Biochemist: The target is a DUF6894 family protein from Devosia nitrariae: MPHYFFDVENGSAFRDYVGRDLASLQAAKREADEALSAAVKNDLSRDTRRDIAINVRDEASIVVLRVALSYSATPPLPQG

The starting antibody Fv, numbered sequentially along each chain, is: VH: QVQLQESGPGLVAPSQSLSITCTVSGFSLTSYEINWVRQPPGKGLEWLGMIHRSGRASYNSALKSRLSISKDNSKSQVFLKMNSLHTDDTARYYCARMDDSGRDYWGQGTTVTVSS VL: DIVLTQSPASLSASVGETVTITCRASGNVLNRFAWYQQKQGKSPQLLVYYAENLADGVPSRFSGSGSGTQYSLKINSLQPDDFGSYYCQHAWSLITFGGGTKLEIK

In silico complex, binder last:
């Protein structure tokens, strides 16, 4: 079964040394989307703007997929 | 049938090095990672490190300077070496295959006592 | 590094009671979270993986829950065989175990 690693870019680089066995690149994309969502959720208590990416590496250390998100919480416009 | 078995020295003097061998059967080391975990008497589990199927190793950050994990795929053996032993390193040492599939396989562990 | 804070450290309960053990991670572990049981003199045994999936052969009275940084193991209707030690574990980036919970018969 293919093995994939999910590195997080979140201002700093966080390398995944454990990885996961996943049956396909589509399964790896679903895992990356979940990891991205979780990483954004964790940071909402700290910043109003985040650029976060997950780099999916295969066993040859090749990035085969990148998912990324820009998150911002813009203050409401002033009334009047 | 998946099996793992640890073999170690039993008693080791402080400042010396520890070497433990994990012999596996029922699967190939080119297809699965092997983890090392220890447990001091009456205490909790501590992950020491792992060796990836590719041969790369990763280590517990606090112990990294003293640890070396390697393997011989053709002999189905994984090796743990720890340098500069102290009495705090007295523990039961396990090797384990930790799968994402709802099954783990652990050896029964080998006790290492570090004493003068 | 991500630290796991497991609580309580020890717990006394009677057969038939329901208990909950909790574990807090110092950072998000992306649901790569497991629970282990260890009976005296035995190797650890996997109970729950990916936060809420029961390992093979684990009775349904065990359940895991949580996400992000907060995780729990619930044991309904304790049986005599459930007494022992329990450890949380995460497997994102590196692997770390919690400090453990000793579950004793009251």
């Amino acid at each position: 079964m293919p093995h994939y690693f999910f590195d997080v870019e979140n201002g700093s680089a966080f390398r995944d040394y454990v990885g996961r066995d996943l049956a396909s690149l589509q399964a790896a994309k679903r895992e990356a989307d979940e990891a991205l969502s979780a990483a954004v959720k964790n940071d909402l208590s700290r910043d109003t703007r985040r650029d976060i990416a997950i780099n999916v590496r295969d066993e040859a250390s090749i990035v085969v997929l990148r998912v990324a998100l820009s998150y911002s919480a813009t203050p409401p416009l002033p009334q009047g | 049938q998946v099996q793992l078995q640890e073999s170690g020295p039993g008693l080791v003097a402080p400042s010396q090095s520890l070497s433990i061998t994990c012999t596996v059967s029922g699967f190939s080391l080119t297809s699965y990672e092997i983890n090392w975990v220890r447990q001091p008497p009456g205490k909790g589990l501590e992950w020491l490190g792992m060796i990836h199927r590719s041969g790369r190793a990763s280590y517990n950050s606090a112990l990294k300077s003293r640890l070396s994990i390697s393997k011989d795929n053709s002999k189905s053996q994984v090796f743990l070496k720890m340098n500069s032993l102290h009495t705090d390193d007295t523990a039961r040492y396990y090797c384990a295959r930790m799968d994402d599939s709802g099954r783990d396989y652990w050896g029964q562990g080998t006790t290492v006592t570090v004493s003068s | 590094d991500i630290v796991l804070t497991q609580s309580p450290a020890s717990l006394s309960a009677s057969v038939g009671e329901t208990v909950t053990i909790t574990c807090r991670a110092s950072g998000n572990v992306l649901n790569r979270f497991a629970w282990y049981q260890q009976k005296q003199g035995k190797s650890p045994q996997l109970l729950v993986y990916y936060a809420e999936n029961l390992a093979d052969g684990v009775p349904s009275r065990f359940s895991g829950s949580g996400s992000g940084t907060q995780y729990s193991l619930k044991i309904n209707s304790l049986q005599p065989d459930d007494f022992g030690s329990y450890y949380c574990q995460h497997a994102w980036s590196l692997i770390t175990f919690g400090g453990g919970t000793k579950l004793e018969i009251k």

Structural biologist: Every structure and effect on binding here is predicted by computer, not measured.

Biochemist: What happens with VL Arg32Asn and VL Ala91Tyr?

Structural biologist: The modelled interface deteriorates sharply, and no reliable pose emerges. VL Arg32, in CDR-L1, has salt bridges to target Asp16 and Glu31 that a short, neutral asparagine cannot reproduce. Tyrosine may also crowd the spot where VL Ala91 grazes target Val18.

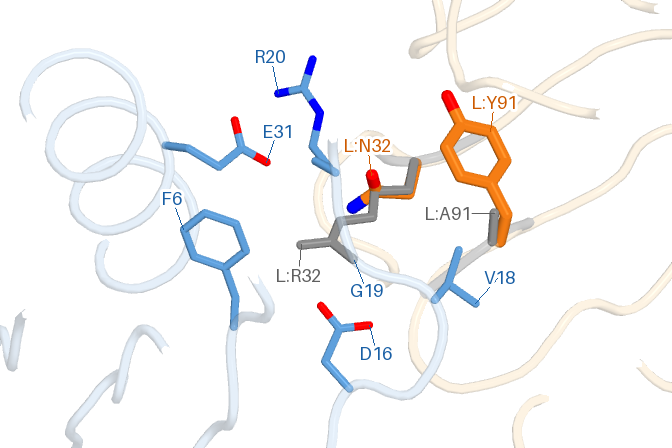
VL Arg32Asn and Ala91Tyr on the earlier pose near target Asp16, Val18 and Glu31, with old side chains gray, new ones orange and target residues blue. Dashes in these pictures mark polar contacts in a single prediction; the text follows the consensus of the predictions, so the two can differ.

Biochemist: And VL Asn28His with VL Trp92Ala?

Structural biologist: That mutant scores below the starting design. Histidine trades a hydrogen bond to the backbone of target Ala38 for one to Asn10. In CDR-L3, alanine gives up tryptophan's packing against target Val8. VL Leu30 takes up that contact, but perhaps cannot replace a large ring.

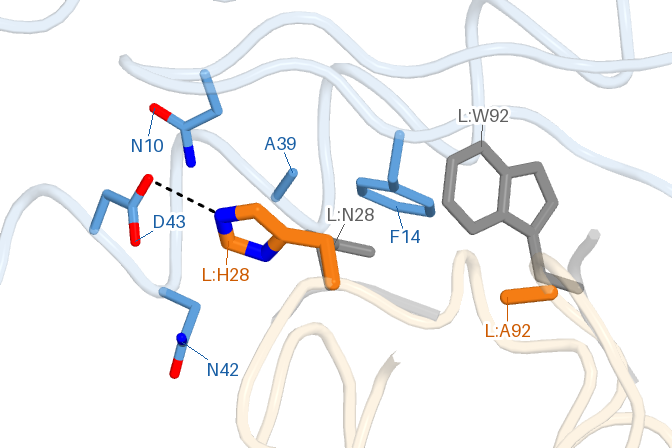
VL Asn28His and Trp92Ala in the new pose, near target Asn10, Phe14 and Ala39.

Biochemist: How about VH Arg56Ser and VH Asp100Thr?

Structural biologist: The modelled interface deteriorates. VH Arg56 only brushes the target, so I suspect the CDR-H3 edit. VH Asp100 forms a salt bridge with target Arg20 and a hydrogen bond to the Asp21 backbone, and uncharged threonine keeps neither.

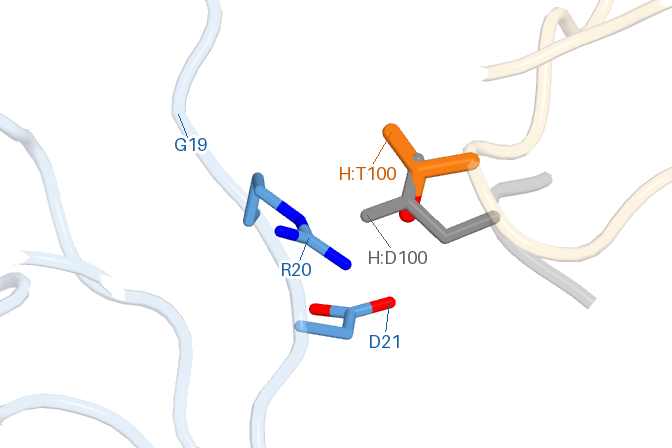
VH Asp100Thr beside target Arg20 and Asp21.

Biochemist: What do VH Arg56Leu and VL Asn28Phe do?

Structural biologist: They leave the modelled interface about level. Leucine makes no lasting contact. Phenylalanine exchanges the hydrogen bond to target Ala38 for packing against Val8, Ala39 and Asn42, possibly an even trade. Elsewhere, VH Arg53 releases target His3, while VH Ser58 bonds to the backbone of target Tyr17.

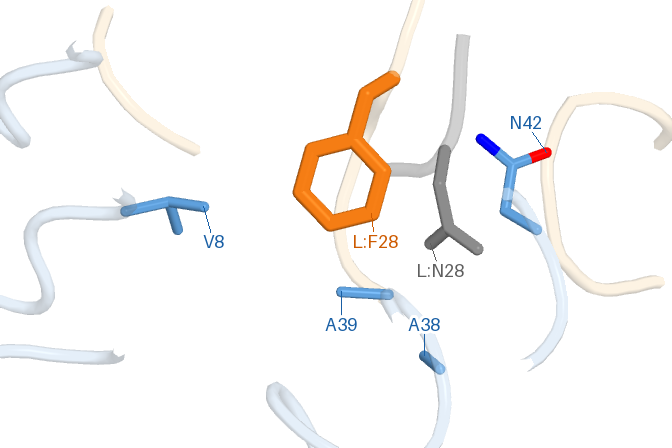
VL Asn28Phe among target Val8, Ala38, Ala39 and Asn42.

Biochemist: What about VH Arg53Gln with VH Asp100Leu?

Structural biologist: This pair scores below the starting design, and the pose moves. In CDR-H2, glutamine loses arginine's hold on target His3 and its salt bridge to Asp21, reaching Asp21 only through its own backbone. Leucine abandons target Arg20. Removing two charge pairs plausibly explains the decline.

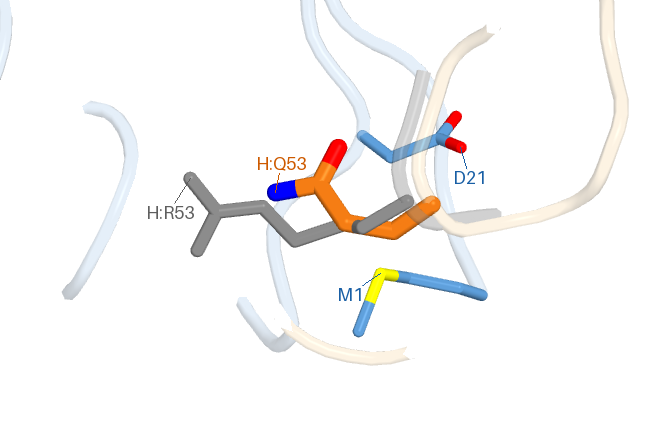
VH Arg53Gln in the new pose, near target Met1 and Asp21.

Biochemist: And VH His52Lys plus VL Asn28Trp?

Structural biologist: The mutant scores far below the starting design, with no trustworthy pose. Lysine replaces a ring resting on target Phe5 with a flexible, charged chain, and tryptophan may be too bulky beside the helix at target Ala38. Either could be responsible.

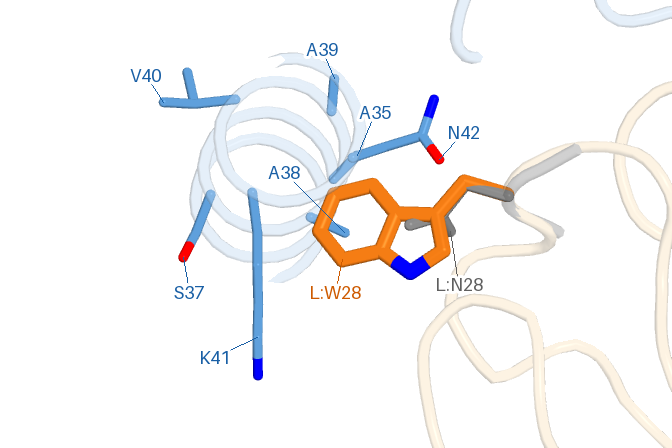
VL Asn28Trp on the earlier pose, beside target Ala38, Ala39 and Asn42.

Biochemist: How do VH Arg53Leu and VL Arg32Phe fare?

Structural biologist: The modelled interface deteriorates severely, leaving the pose uncertain. Between them, these arginines pair with target Asp21, Asp16 and Glu31. Hydrophobic replacements would leave those carboxylates without their partners, a likely cost.

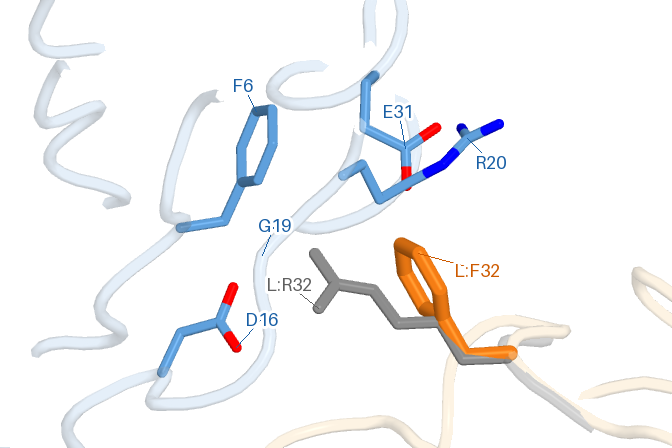
VL Arg32Phe on the earlier pose, near target Asp16, Arg20 and Glu31.

Biochemist: What comes of VH His52Gln with VH Asp99Lys?

Structural biologist: The modelled interface improves, and this becomes the current lead. Glutamine still rests on target Phe5, and its amide adds hydrogen bonds to the backbone of Tyr17 and Val18. VH Asp99 has no stable contact, whereas lysine forms a salt bridge with target Asp21, as VH Arg53 lets go of that residue and His3. Both edits look useful, but their shares cannot be separated.

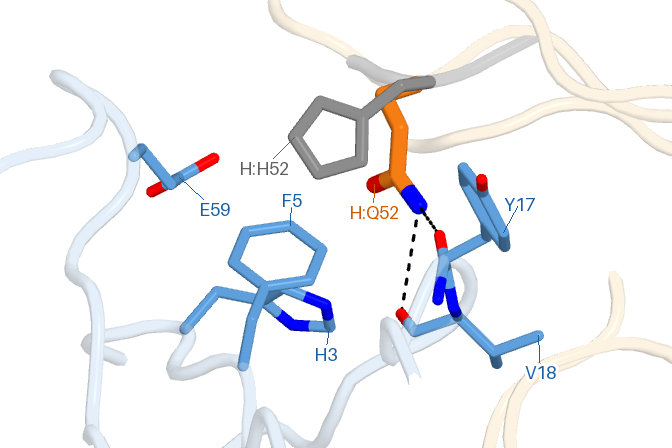
VH His52Gln near target Phe5, Tyr17 and Val18.

Biochemist: On that background, what about VH Ser58Ala and VL Ser93Gly?

Structural biologist: The mutant scores above the current lead and replaces it, so all four edits carry forward. Alanine packs against target Tyr17 as serine does. Glycine keeps the backbone pairing with target Tyr17 and Val18, drops serine's contacts with Phe14 and Arg15, and bonds through its backbone to Asp16. Its flexibility may help the loop settle. Still, VH Gln52 loses its bond to target Val18 and VL Arg32 its bridge to target Asp16, so contacts alone don't explain the gain.

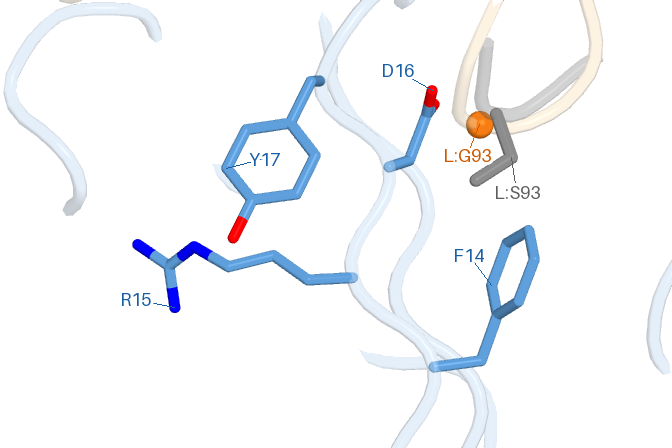
VL Ser93Gly alongside target Phe14, Arg15, Asp16 and Tyr17.

Biochemist: And VL Ala91Gly with VL Trp92Tyr?

Structural biologist: The modelled interface is essentially unchanged, so the current lead stays. Glycine, like alanine, only skims target Val18. Tryptophan lies against target Phe6, Val8 and Phe14, while tyrosine packs against Phe14 and Asp16 and hydrogen-bonds to the Phe6 backbone. Another aromatic ring seems acceptable here.

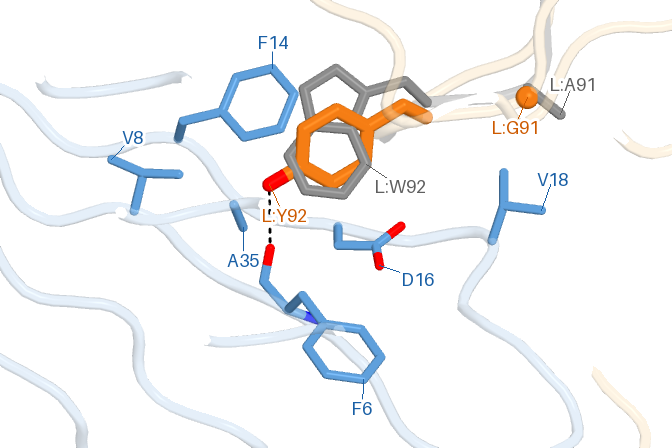
VL Trp92Tyr and Ala91Gly near target Phe6, Val8, Phe14 and Val18.

Biochemist: What about VH Ser101Thr and VL Glu52Ser?

Structural biologist: They score about level with the current lead and are not kept. Neither position, in CDR-H3 or CDR-L2, touches the target consistently before or after, which probably explains it.

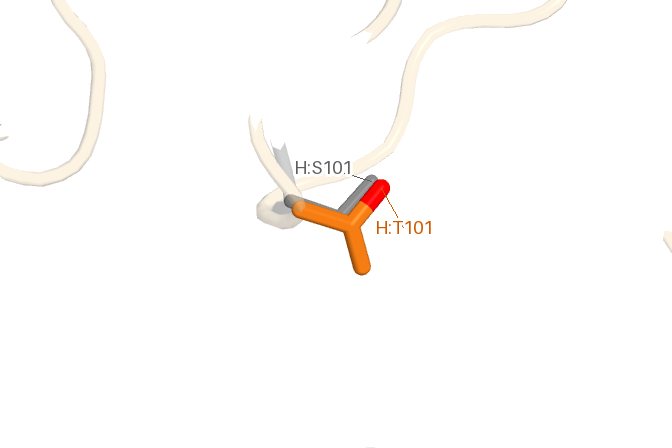
VH Ser101Thr, with no target residue close enough to draw.

Biochemist: How does VH Arg53Tyr with VL Gly93Tyr turn out?

Structural biologist: It scores far below the current lead and yields no dependable pose. In the lead, VH Arg53 has a salt bridge to target Glu59 and a hydrogen bond to the Met1 backbone, and tyrosine lacks its charge. At VL 93, a large ring could obstruct the close backbone pairing with target Tyr17 and Val18.

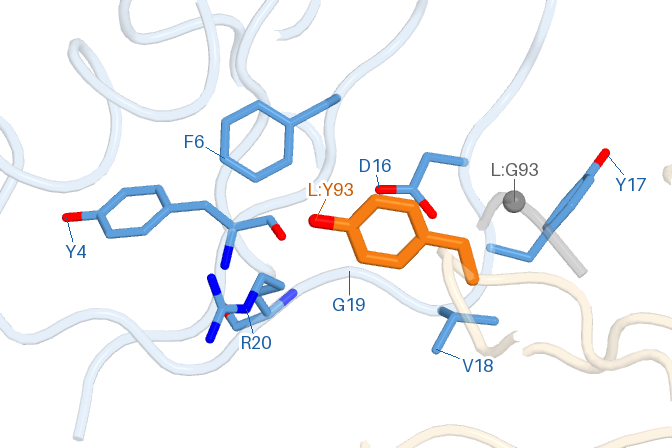
VL Gly93Tyr on the earlier pose, near target Asp16, Tyr17 and Val18.

Biochemist: And VL Asn28Asp with VL Tyr50Phe?

Structural biologist: The modelled interface deteriorates greatly, and the antibody shifts. VL Tyr50, in CDR-L2, packs against target Arg20 and hydrogen-bonds to Arg20 and Glu31. Phenylalanine, lacking the hydroxyl, merely grazes Glu34. Aspartate loses asparagine's packing against target Ala38, and VH Gln52 leaves target Phe5. The hydroxyl may be an anchor, though the added charge could also hurt.

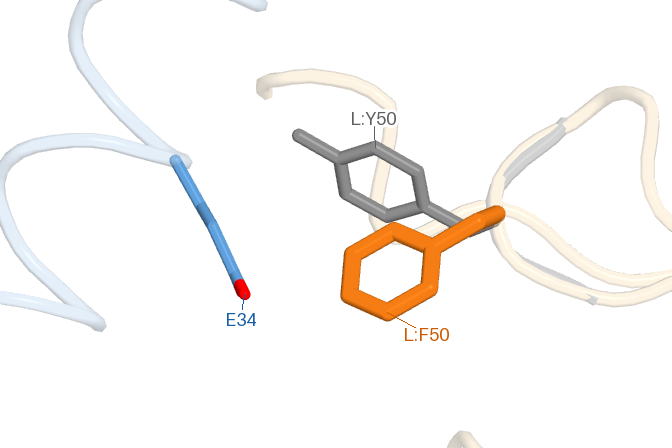
VL Tyr50Phe in the new pose, near target Glu34.

Biochemist: What happens with VH Lys99Asn and VL Tyr50Glu?

Structural biologist: That mutant scores far below the current lead. Asparagine forfeits the salt bridge to target Asp21. Glutamate might seem a match for target Arg20, but it finds no lasting contact, perhaps because it lacks the ring and is repelled by nearby Glu31.

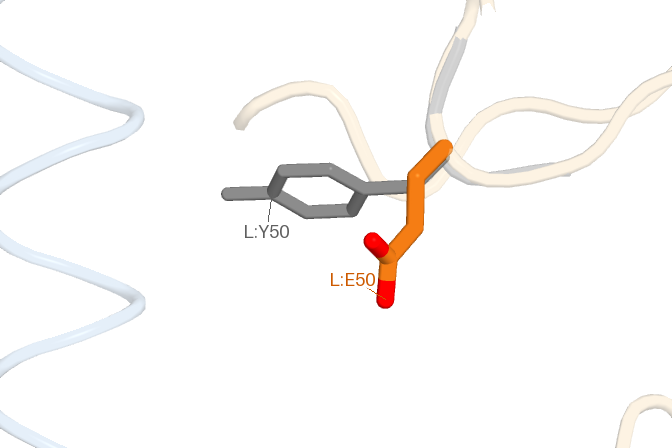
VL Tyr50Glu in the new pose, with no target residue close enough to draw.

Biochemist: How about VL Leu30Ser and VL Ile95Asp?

Structural biologist: The modelled interface deteriorates steeply. Leucine packs against Ala35 on the target's helix and isoleucine against target Val18, whereas serine makes only glancing contact and aspartate none that lasts. Those nonpolar spots probably need nonpolar partners. VH Lys99 also loses its bridge to target Asp21, which VH Arg53 picks up.

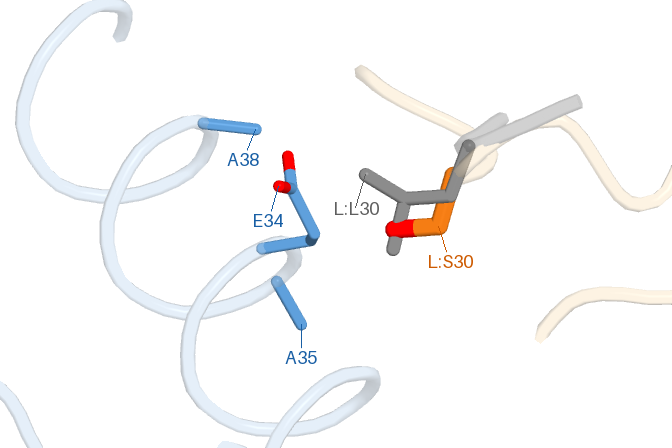
VL Leu30Ser beside target Glu34, Ala35 and Ala38.

Biochemist: And VH Ser54Asp with VL Leu94Ala?

Structural biologist: The pair scores below the current lead. Alanine loses leucine's packing against target Tyr17, and neighbouring VL Ile95 comes off target Val18, which seems the likelier cause. VH 54 only brushes target Glu59 either way, although aspartate brings a like charge near it.

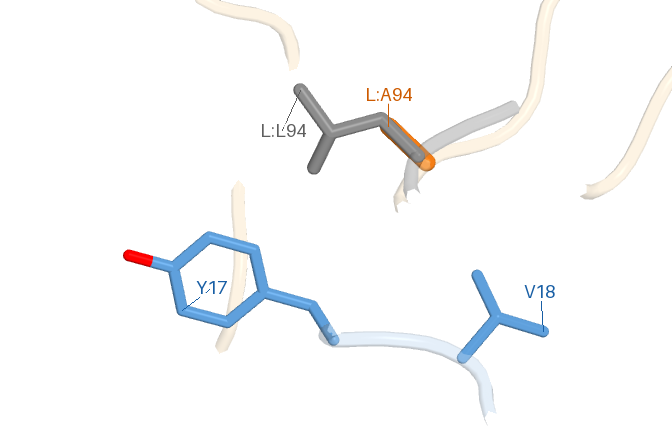
VL Leu94Ala near target Tyr17 and Val18.

Biochemist: What do VL Arg32Gly and VL Tyr50His do?

Structural biologist: With these, the modelled interface deteriorates. Glycine gives up arginine's salt bridge to target Glu31 and its packing against Arg20. Histidine keeps tyrosine's packing and hydrogen bond with Arg20 but misses Glu31. Losing both links to that glutamate may outweigh the new contacts VL Asn28 makes with target Lys41 and Asn42.

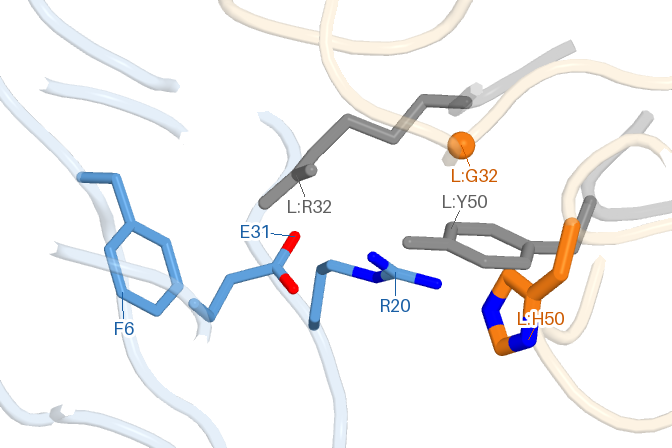
VL Tyr50His and Arg32Gly near target Phe6, Arg20 and Glu31.

Biochemist: And VH Gln52Arg with VH Arg53Gly?

Structural biologist: The mutant scores far below the current lead, without a credible pose. Arginine may not fit where glutamine meets target Phe5 and the Tyr17 backbone, and glycine cannot bridge to target Glu59. Moving the charge along by one position evidently doesn't preserve the arrangement.

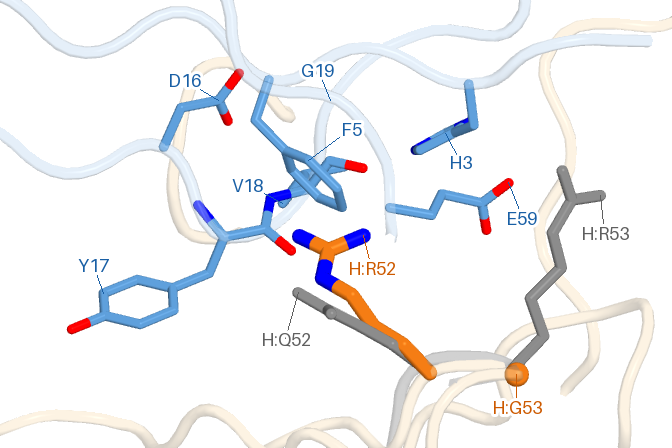
VH Gln52Arg and Arg53Gly on the earlier pose, near target Phe5, Tyr17 and Glu59.

Biochemist: Which design is best overall?

Structural biologist: The one carrying VH His52Gln, Ser58Ala and Asp99Lys with VL Ser93Gly. Its modelled interface is confidently predicted and scores far above the start. Its sequence is: VH: QVQLQESGPGLVAPSQSLSITCTVSGFSLTSYEINWVRQPPGKGLEWLGMIQRSGRAAYNSALKSRLSISKDNSKSQVFLKMNSLHTDDTARYYCARMKDSGRDYWGQGTTVTVSS VL: DIVLTQSPASLSASVGETVTITCRASGNVLNRFAWYQQKQGKSPQLLVYYAENLADGVPSRFSGSGSGTQYSLKINSLQPDDFGSYYCQHAWGLITFGGGTKLEIK

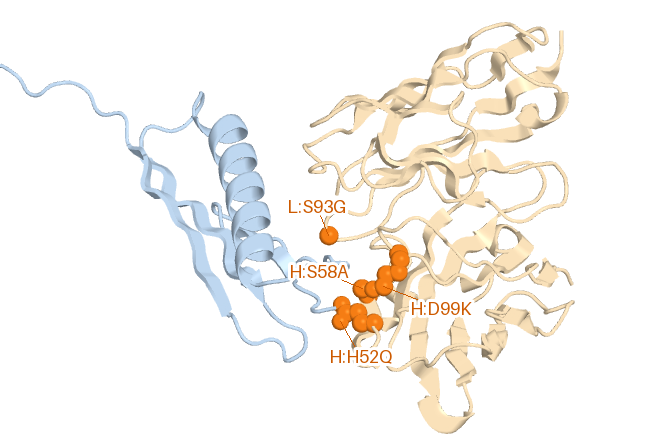
The whole final complex, with the target pale blue, the antibody pale orange and side chains that differ from the start as orange spheres.

Biochemist: So what does this target want from a binder?

Structural biologist: The predictions favor a close grip on the target's loop from Asp16 to Asp21, though the edits come in pairs, so each position's role is an inference. Glycine at VL 93 pairs with the loop's backbone, and glutamine at VH 52 bonds to it while resting on target Phe5. Hydrophobic VL Leu94, VL Ile95, VH Met50 and VH Ala58 cover target Tyr17 and Val18. Beside them, the predictions favor an aromatic ring at VL 92 near target Phe6 and Phe14, and leucine at VL 30 against target Ala35.

They also favor matched charges: VH Lys99 with target Asp21, VH Asp100 with target Arg20, VH Arg53 with target Glu59, and VL Arg32 with target Glu31. Tyrosine at VL 50 reaches both target Arg20 and Glu31. The changes to avoid are neutralizing those charges, replacing that tyrosine, shrinking the hydrophobic contacts or making them polar, and probably putting large rings at VL 91 or 93 or long positive side chains at VH 52.